# A nanobody against a bacterial HPr domain-containing protein

The surface covered by the starting nanobody lay mainly along a helix near the C-terminus of the target, a bacterial HPr domain-containing protein, and extended into the loop beyond it. It was a largely polar patch of glutamate, histidine, lysine and glutamine side chains.

Target sequence: MRKPSTKYCAKKTKSFKIVNNSGLHARAAAEFVKVAKKFPADIAVKKGALSVNGKSILAVLMLGAENGDTIEIEATGPKAEEALKHLEELIQAGFHE

Starting nanobody (VHH): DVQLVESGGGVVQPGGSLRLSCVASGYINSNFSFGWYRQAPGKEREKVAHIYSDGLPYYADSAKGRFTISRDESKNTVYLQMNSLRPEDTAAYYCRAYSLDLSETYWGQGTLVTVSS

Computed backbone of the complex, before any changes:
């Protein structure tokens, strides 16, 4: 029996509070997607019941995350932990705004 | 606990160079990111540069091509090399650290850079 590698299928999840005034809109969303695309892992971004593709600018914008909201990021696959670390640093830097 | 101490500020003529240092002490490891911010008189504090925990840099438009952020983990020190300085670079420069492990932010007290003839 050959099952998918657990390292390859690894799922890492972490929640973050949005700290920049503009929230996850415009330039912040563009910067988020730019960083997310650097990693091979699948990236999902969740707010409440809504889950969107973190590598799609339109999907991220539709999430509607604002200052003070909490989002959950789920990274699955290769380099998922590195992706989460990089996205955490970006978010906590206020999306460099 | 983490403490950040900036140094290397001073007075320099336009076109000159300075290297700022931010020495971090306390519980420091590879799971930190760092940034340089500046605040000119009468202006809001703005980001200048950031270095991710994996060593990748980010630069604000005002810094691109002139400033370089780097980290020497053996000395727990983050640098900002500032070249081709202009009068509009005059500001107090602050070091910021973020701990991935603790989800906490730390600030230094700043170092003053003055660019004038």
């Amino acid at each position: 029996m050959r099952k998918p590698s657990t390292k390859y299928c690894a799922k890492k999840t972490k929640s973050f509070k949005i700290v920049n005034n503009s929230g996850l809109h415009a330039r912040a969303a563009a910067e988020f997607v730019k960083v997310a695309k650097k990693f091979p892992a699948d990236i999902a971004v969740k707010k409440g019941a809504l889950s969107v593709n973190g590598k799609s600018i339109l999907a991220v914008l539709m999430l509607g995350a604002e200052n003070g909201d909490t989002i959950e990021i789920e990274a699955t696959g290769p380099k998922a932990e590195e992706a989460l670390k990089h996205l955490e640093e970006l978010i906590q830097a206020g999306f460099h705004e | 606990d983490v403490q950040l101490v900036e140094s290397g500020g001073g007075v320099v003529q336009p076109g000159g160079s300075l290297r700022l240092s931010c020495v971090a002490s306390g519980y420091i490891n590879s799971n930190f990111s760092f940034g340089w911010y500046r605040q000119a008189p009468g202006k809001e504090r703005e980001k200048v540069a950031h270095i991710y925990s994996d060593g990748l840099p980010y630069y604000a438009d005002s810094a691109k091509g002139r400033f370089t952020i780097s980290r020497d983990e053996s000395k727990n020190t983050v640098y900002l090399q500032m070249n081709s300085l202009r009068p509009e670079d005059t500001a107090a420069y602050y070091c910021r650290a973020y701990s991935l492990d603790l989800s906490e932010t730390y600030w230094g007290q700043g170092t003053l850079v003055t660019v004038s003839s």

Residues were numbered sequentially along each chain, without an antibody numbering scheme. In the starting model, the binder's CDR1 reached K85 and E89 of the target, CDR2 lay over H86, E89, L90 and H96, and CDR3 met E88, E89 and Q92. The binder's framework residue K47 added hydrogen bonds to H96 and the backbone of A93.

All structures and effects described here came from computation, and none was measured in an experiment. Each step made one mutation in the working design, the best sequence up to that point, and was compared with it.

## Step 1: L100F

L100F, in CDR3, was predicted to destabilize the complex severely. The leucine had rested against the target's E88 and E89, whereas the phenylalanine variant could not be placed reliably. A rigid, larger ring may have been too much for this spot on the helix. L100 stayed.

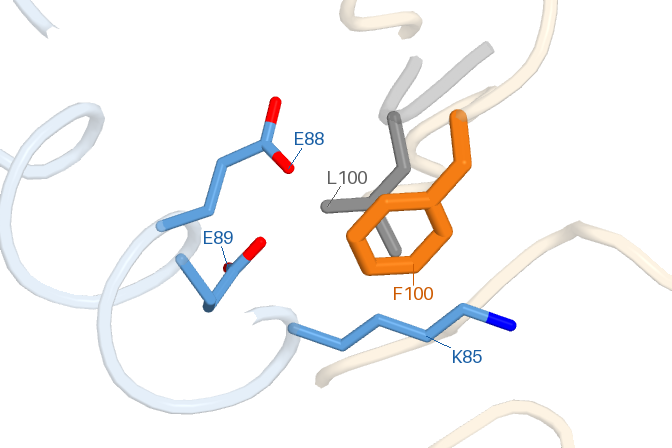
L100F near K85, E88 and E89, with the old side chain in gray, the new one in orange and the target's residues in blue. These views use one predicted model apiece and draw its polar contacts as dashes; the discussion ignores those that don't recur across predictions.

## Step 2: D54Y

The CDR2 mutation D54Y ranked lower and was set aside. Aspartate had made a hydrogen bond to the target's H86. With tyrosine the binding mode was uncertain, so the cause could only be inferred: a long aromatic side chain probably could not reproduce a bond made so close to the backbone.

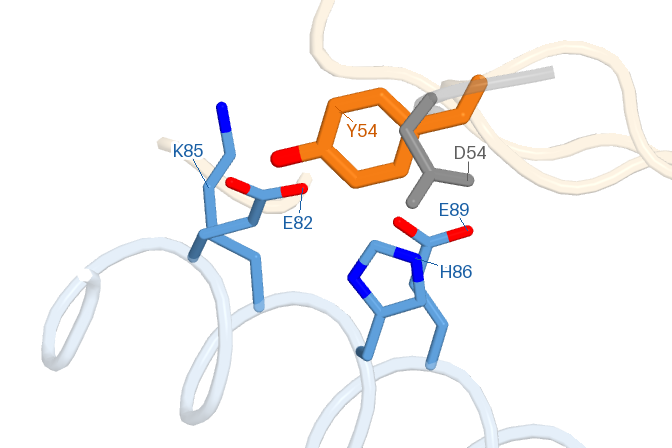
D54Y with the target's E82, K85, H86 and E89.

## Step 3: L56F

L56F, also in CDR2, left predicted affinity essentially unchanged. Leucine and phenylalanine both lay against the target's H86, and the ring found no additional partner. The working design kept its leucine.

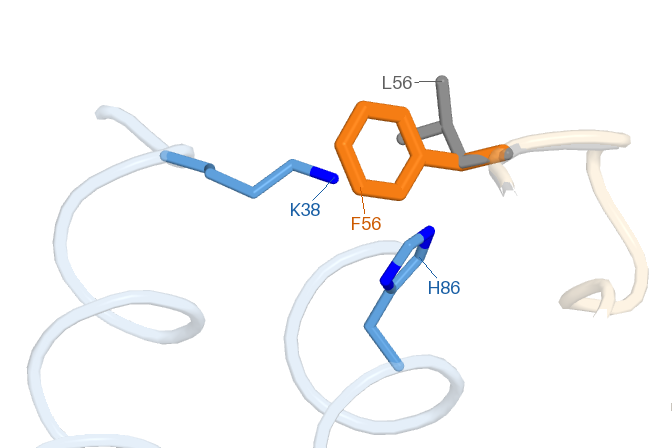
L56F beside the target's K38 and H86.

## Step 4: S53H

S53H brought a large predicted gain and entered the working design. The CDR2 serine had hydrogen-bonded to the target's E89 through both its side chain and its backbone. Histidine preserved that pattern, extended it with a hydrogen bond to E82, and settled against K85 and E89. An imidazole offers polar nitrogens and a flat face, which plausibly suited a site of carboxylates and long side chains.

Elsewhere on the binder, S33 gained a hydrogen bond to E89 and S103 one to E88, while D54 came close to the negative charge of the target's E82.

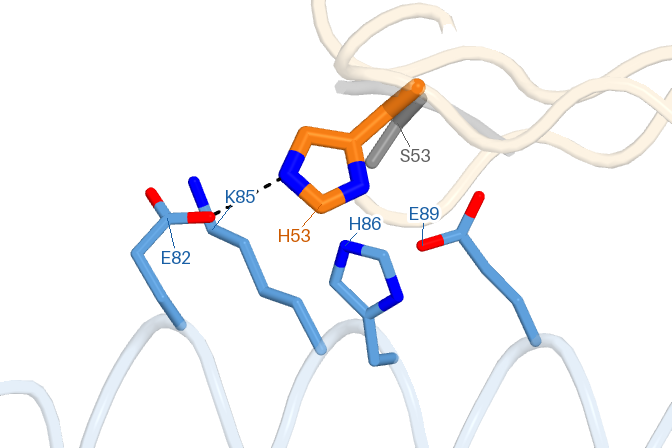
S53H among the target's E82, K85, H86 and E89.

## Step 5: Y52F

Y52F was expected to reduce affinity sharply, and was discarded. The CDR2 ring still touched the target's H86 and E89, but without the hydroxyl its hydrogen bond to H96 was gone. The binder's K64 also ended up near the target's K34, a repulsive pairing. The hydroxyl appeared to be an important tie between the helix-bound ring and the target's terminal loop.

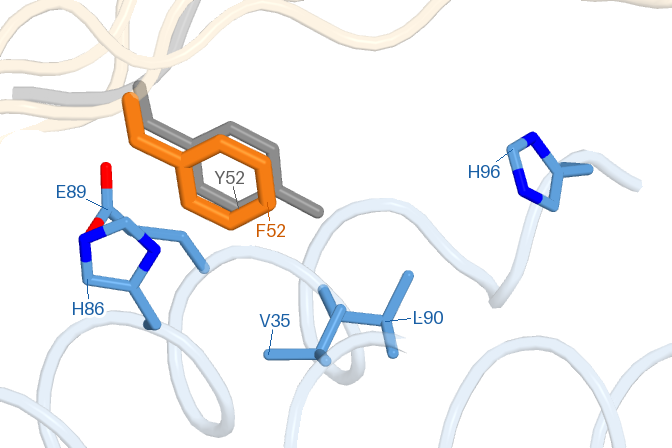
Y52F with the target's V35, H86, E89, L90 and H96.

## Step 6: S103E

In CDR3, S103E was predicted to stabilize the complex. Serine had hydrogen-bonded to the target's E88. Glutamate gave up that bond and formed a salt bridge with K14, on a strand of the target. It also put a negative charge near E88, but the new ion pair apparently outweighed the repulsion. The mutation was carried forward.

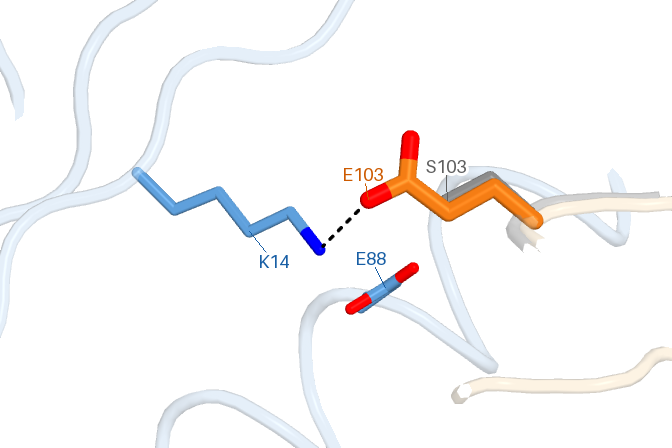
S103E with the target's K14 and E88.

## Step 7: Y58F

Y58F ranked about level with the working design, which remained as it was. With or without its hydroxyl, this CDR2 ring lay against the target's E31 and H96. Unlike Y52, Y58 had no hydrogen bond to lose, which probably explained why the same substitution was tolerated here.

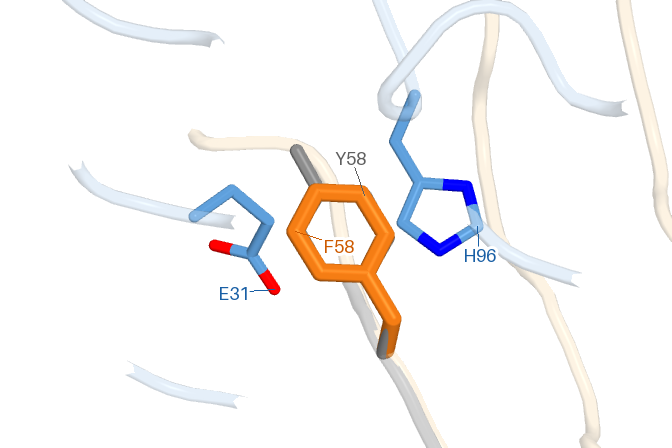
Y58F next to the target's E31 and H96.

## Step 8: Y52R

A large predicted loss followed Y52R. Tyrosine had fitted against the target's H86 and E89 while bonding to H96, and arginine yielded no trustworthy model of the complex. Although a positive charge might seem a natural partner for E89, a flexible chain presumably could not hold a polar group in place as the ring had. Y52 was retained.

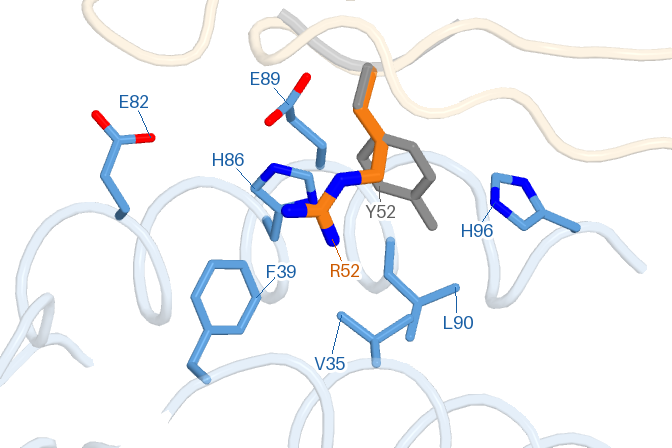
Y52R, overlaid on the earlier design's pose, with the target's V35, F39, E82, H86, E89, L90 and H96.

## Step 9: S33P

S33P, in CDR1, was predicted to diminish binding greatly and was not kept. Proline still touched the target's E89 but could not donate the hydrogen bond that serine had made to it. The binder's L56 also lost contact with H86, hinting that the disturbance spread, perhaps because proline constrained the backbone.

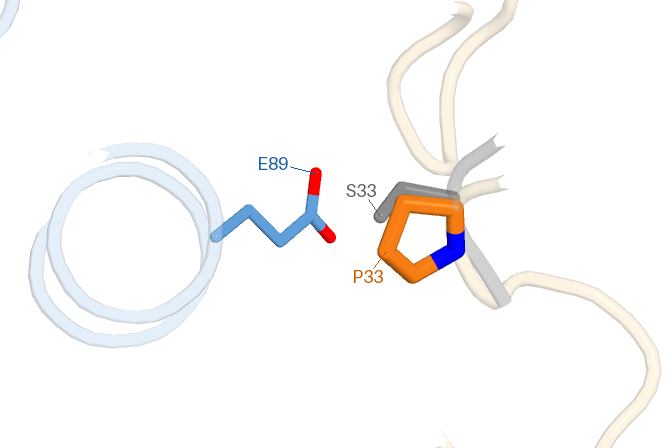
S33P beside the target's E89.

## Step 10: Y58Q

Y58Q ranked far lower. Glutamine formed hydrogen bonds to the target's E31 and H96 and stayed against H96, but no longer covered E31 as the ring had. Since phenylalanine had been tolerated, the position seemed to need a broad aromatic face, for which added polar bonds were a poor exchange. The tyrosine remained.

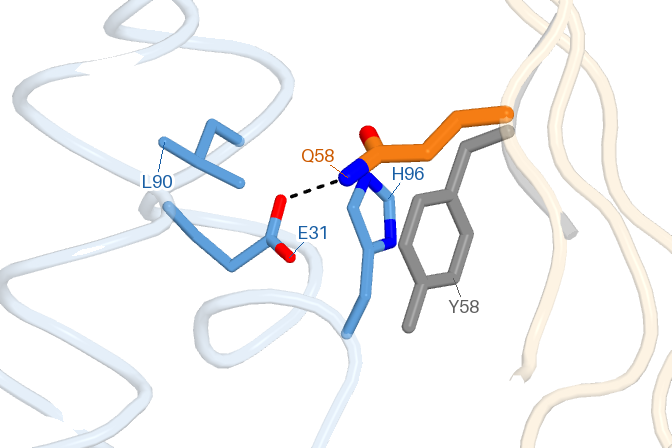
Y58Q with the target's E31, L90 and H96.

## Step 11: L100F

L100F, now made alongside H53 and E103, was again expected to reduce affinity substantially and was dropped. Leucine had spanned the target's K85, E88 and E89, while phenylalanine reached only K85 and E88. The binder's CDR2 suffered too: H50 no longer touched H96, Y52 lost its hydrogen bond to H96, and H53 stopped resting on E89. The ring seemed to shift the nanobody on the helix, consistent with the poor fit inferred in step 1.

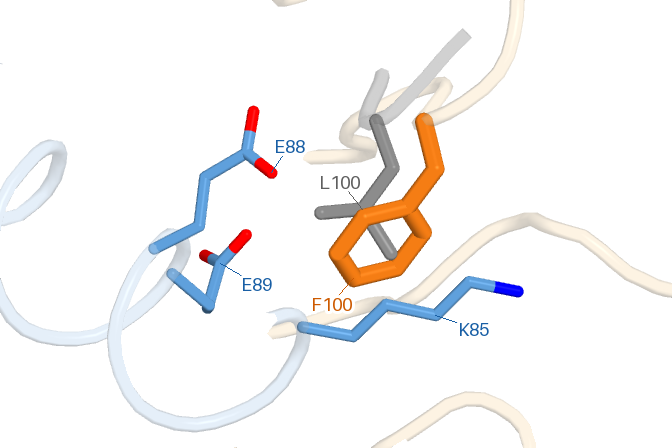
L100F with the target's K85, E88 and E89.

## Step 12: D54S

D54S was predicted to boost binding and joined the working design. Aspartate had touched and hydrogen-bonded to the target's H86, but had sat near E82 since step 4. Serine kept the hydrogen bond without the charge, and relief of that repulsion was a likely source of the gain. Taken with D54Y, this pointed to a small, neutral, polar residue. Nearby, the binder's Y52 came into contact with L90, while L56 left H86.

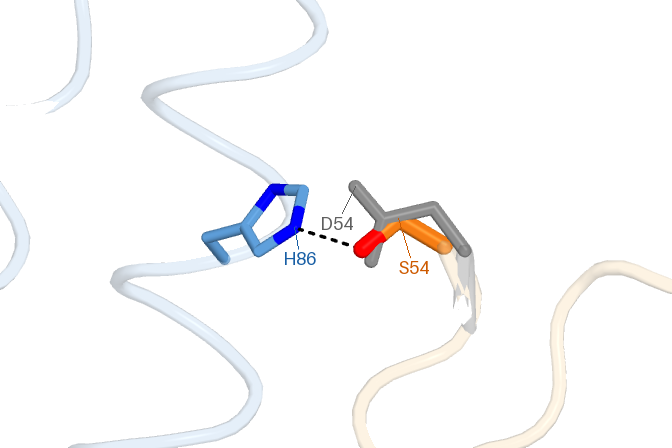
D54S next to the target's H86.

## Step 13: S33R

With S33R, the complex was predicted to be strongly destabilized, and no dependable binding mode emerged. Serine had been tucked against the target's E89. Arginine could in principle pair with that glutamate, but there was probably too little room for it. The working design kept serine, whose small size and unconstrained backbone neither arginine nor proline matched.

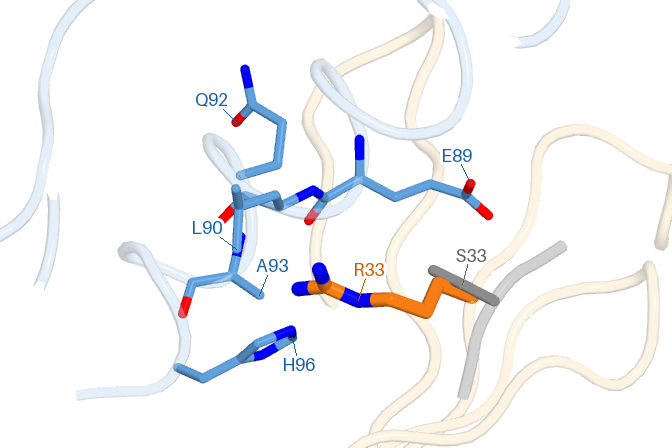
S33R, overlaid on the earlier design's pose, with the target's E89, L90, Q92, A93 and H96.

## Step 14: Y52L

Y52L produced a steep predicted loss and was not adopted. By this point the tyrosine lay against the target's H86, E89 and L90 and still bonded to H96. The leucine variant could not be positioned with confidence. Together with phenylalanine and arginine, it suggested that neither nonpolar bulk nor a long polar chain could replace a ring tipped with a hydroxyl.

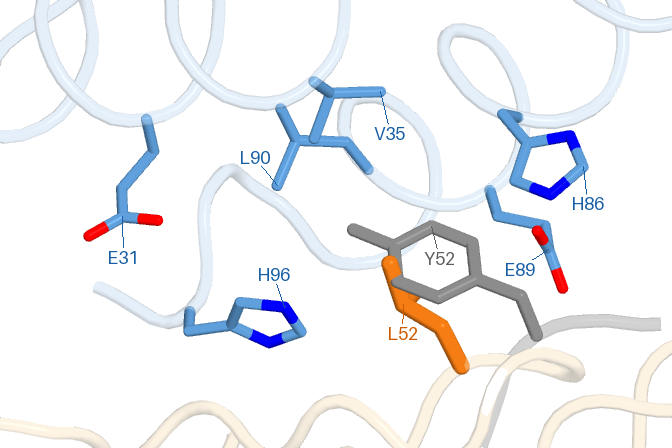
Y52L with the target's E31, V35, H86, E89, L90 and H96.

## Step 15: H53Q

H53Q ranked well below the working design, by a wide margin. Histidine had bridged the target's E82 and E89 with hydrogen bonds while lying against K85, H86 and E89. Glutamine can make similar bonds, yet its complex was left uncertain. The rigid shape of the imidazole probably mattered as well as its polarity, and H53 stayed.

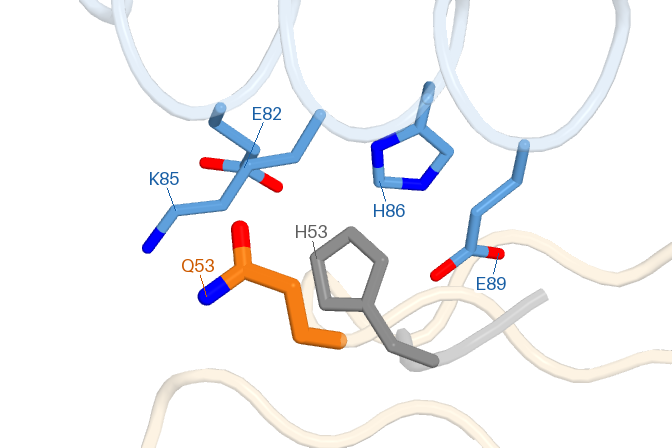
H53Q among the target's E82, K85, H86 and E89.

## Step 16: Y98T

The CDR3 mutation Y98T was expected to reduce affinity drastically. Tyrosine had stretched across the target's E88 and Q92 and hydrogen-bonded to E88. Threonine gave no reliable pose; its hydroxyl sits much nearer the backbone and likely fell short of the glutamate. The mutation was discarded.

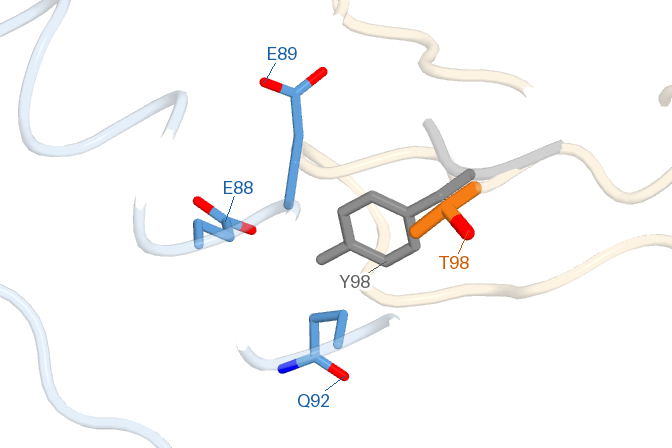
Y98T, overlaid on the earlier design's pose, with the target's E88, E89 and Q92.

## Step 17: L56Y

L56Y was predicted to diminish binding, so leucine was retained. Position 56 now lay against the target's K38, and tyrosine made that same contact. The contacts did not explain the loss, and the neutral result for phenylalanine on an earlier design argued against blaming ring size alone.

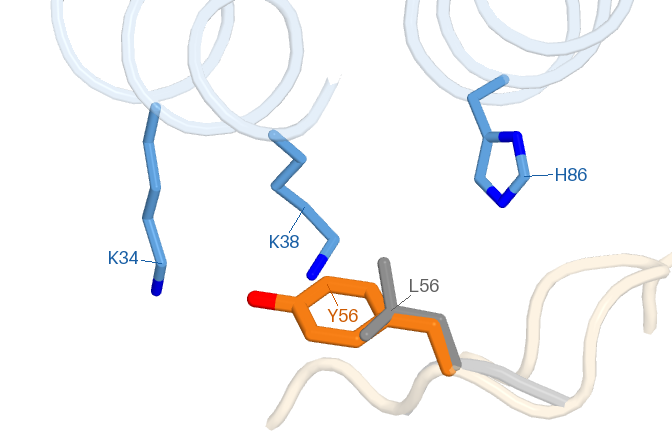
L56Y near the target's K34, K38 and H86.

## Step 18: Y98S

For Y98S, the predicted loss was large, and the working design was unchanged. No credible complex was obtained to replace the one in which tyrosine bonded to the target's E88 and covered E88 and Q92. Like threonine, serine supplied a hydroxyl but presumably lacked the reach and surface to use it.

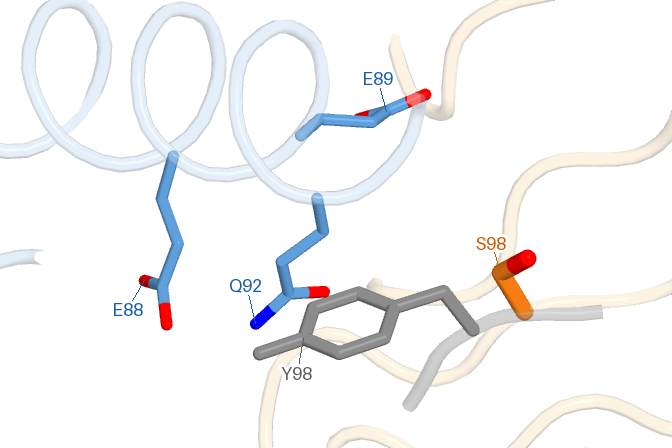
Y98S with the target's E88, E89 and Q92.

## Step 19: Y98H

Y98H was predicted to destabilize the complex heavily, and tyrosine was kept. Histidine has both a ring and a hydrogen-bond donor, but this variant also lacked a well-defined pose. All three replacements were shorter than tyrosine, suggesting that its full length was needed to lie along the target's Q92 and bond to E88.

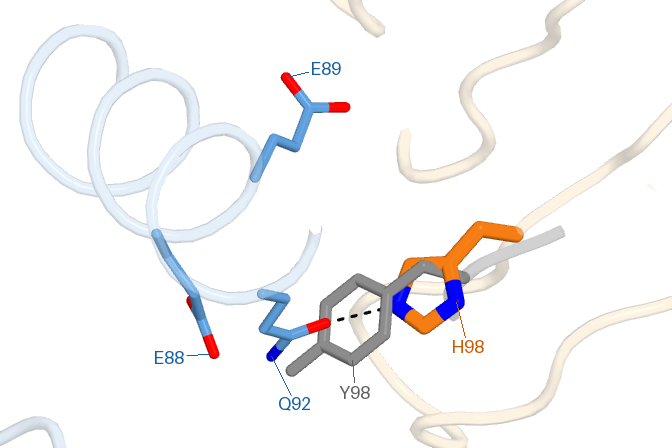
Y98H with the target's E88, E89 and Q92.

## The resulting design

The best design overall carried S53H+D54S+S103E. It ranked far higher than the starting nanobody, and its interface was predicted with confidence.

Final sequence: DVQLVESGGGVVQPGGSLRLSCVASGYINSNFSFGWYRQAPGKEREKVAHIYHSGLPYYADSAKGRFTISRDESKNTVYLQMNSLRPEDTAAYYCRAYSLDLEETYWGQGTLVTVSS

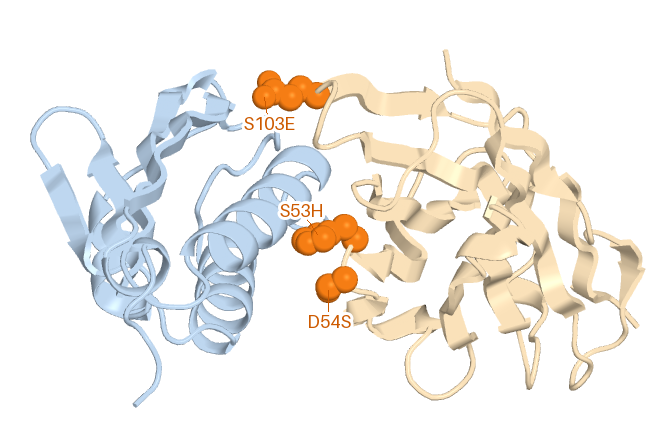
The whole final complex, with the target in pale blue, the binder in pale orange and the side chains that differ from the start as orange spheres.

## What the predictions favored against this target

The predictions favored a binder that combined close packing with well-placed hydrogen bonds along the target's E82 to Q92 stretch and at H96. CDR2 carried much of this. Position 52 needed tyrosine, with its ring against H86, E89 and L90 and its hydroxyl at H96. Position 53 did best with histidine bridging E82 and E89, and position 54 with a small, uncharged partner for H86. Position 58 called for an aromatic ring over E31 and H96, with the hydroxyl optional. At position 56, neither ring improved on leucine.

In CDR3, the models preferred tyrosine at 98 for E88 and Q92, leucine at 100 against K85, E88 and E89, and glutamate at 103 to pair with K14. In CDR1, serine at 33 suited the space beside E89. The binder's N31, K47, H50 and R96 also contacted the target, but were never varied.

The changes to avoid were larger side chains at 33, 54 and 100, proline at 33, loss of the hydroxyl at 52, shorter residues at 98, and glutamine in place of the rings at 53 and 58. Charge had to be judged locally. Removing an acid near E82 was favored, yet one near E88 was accepted when it also reached K14, and arginine at 33 or 52 fared badly despite the neighboring E89.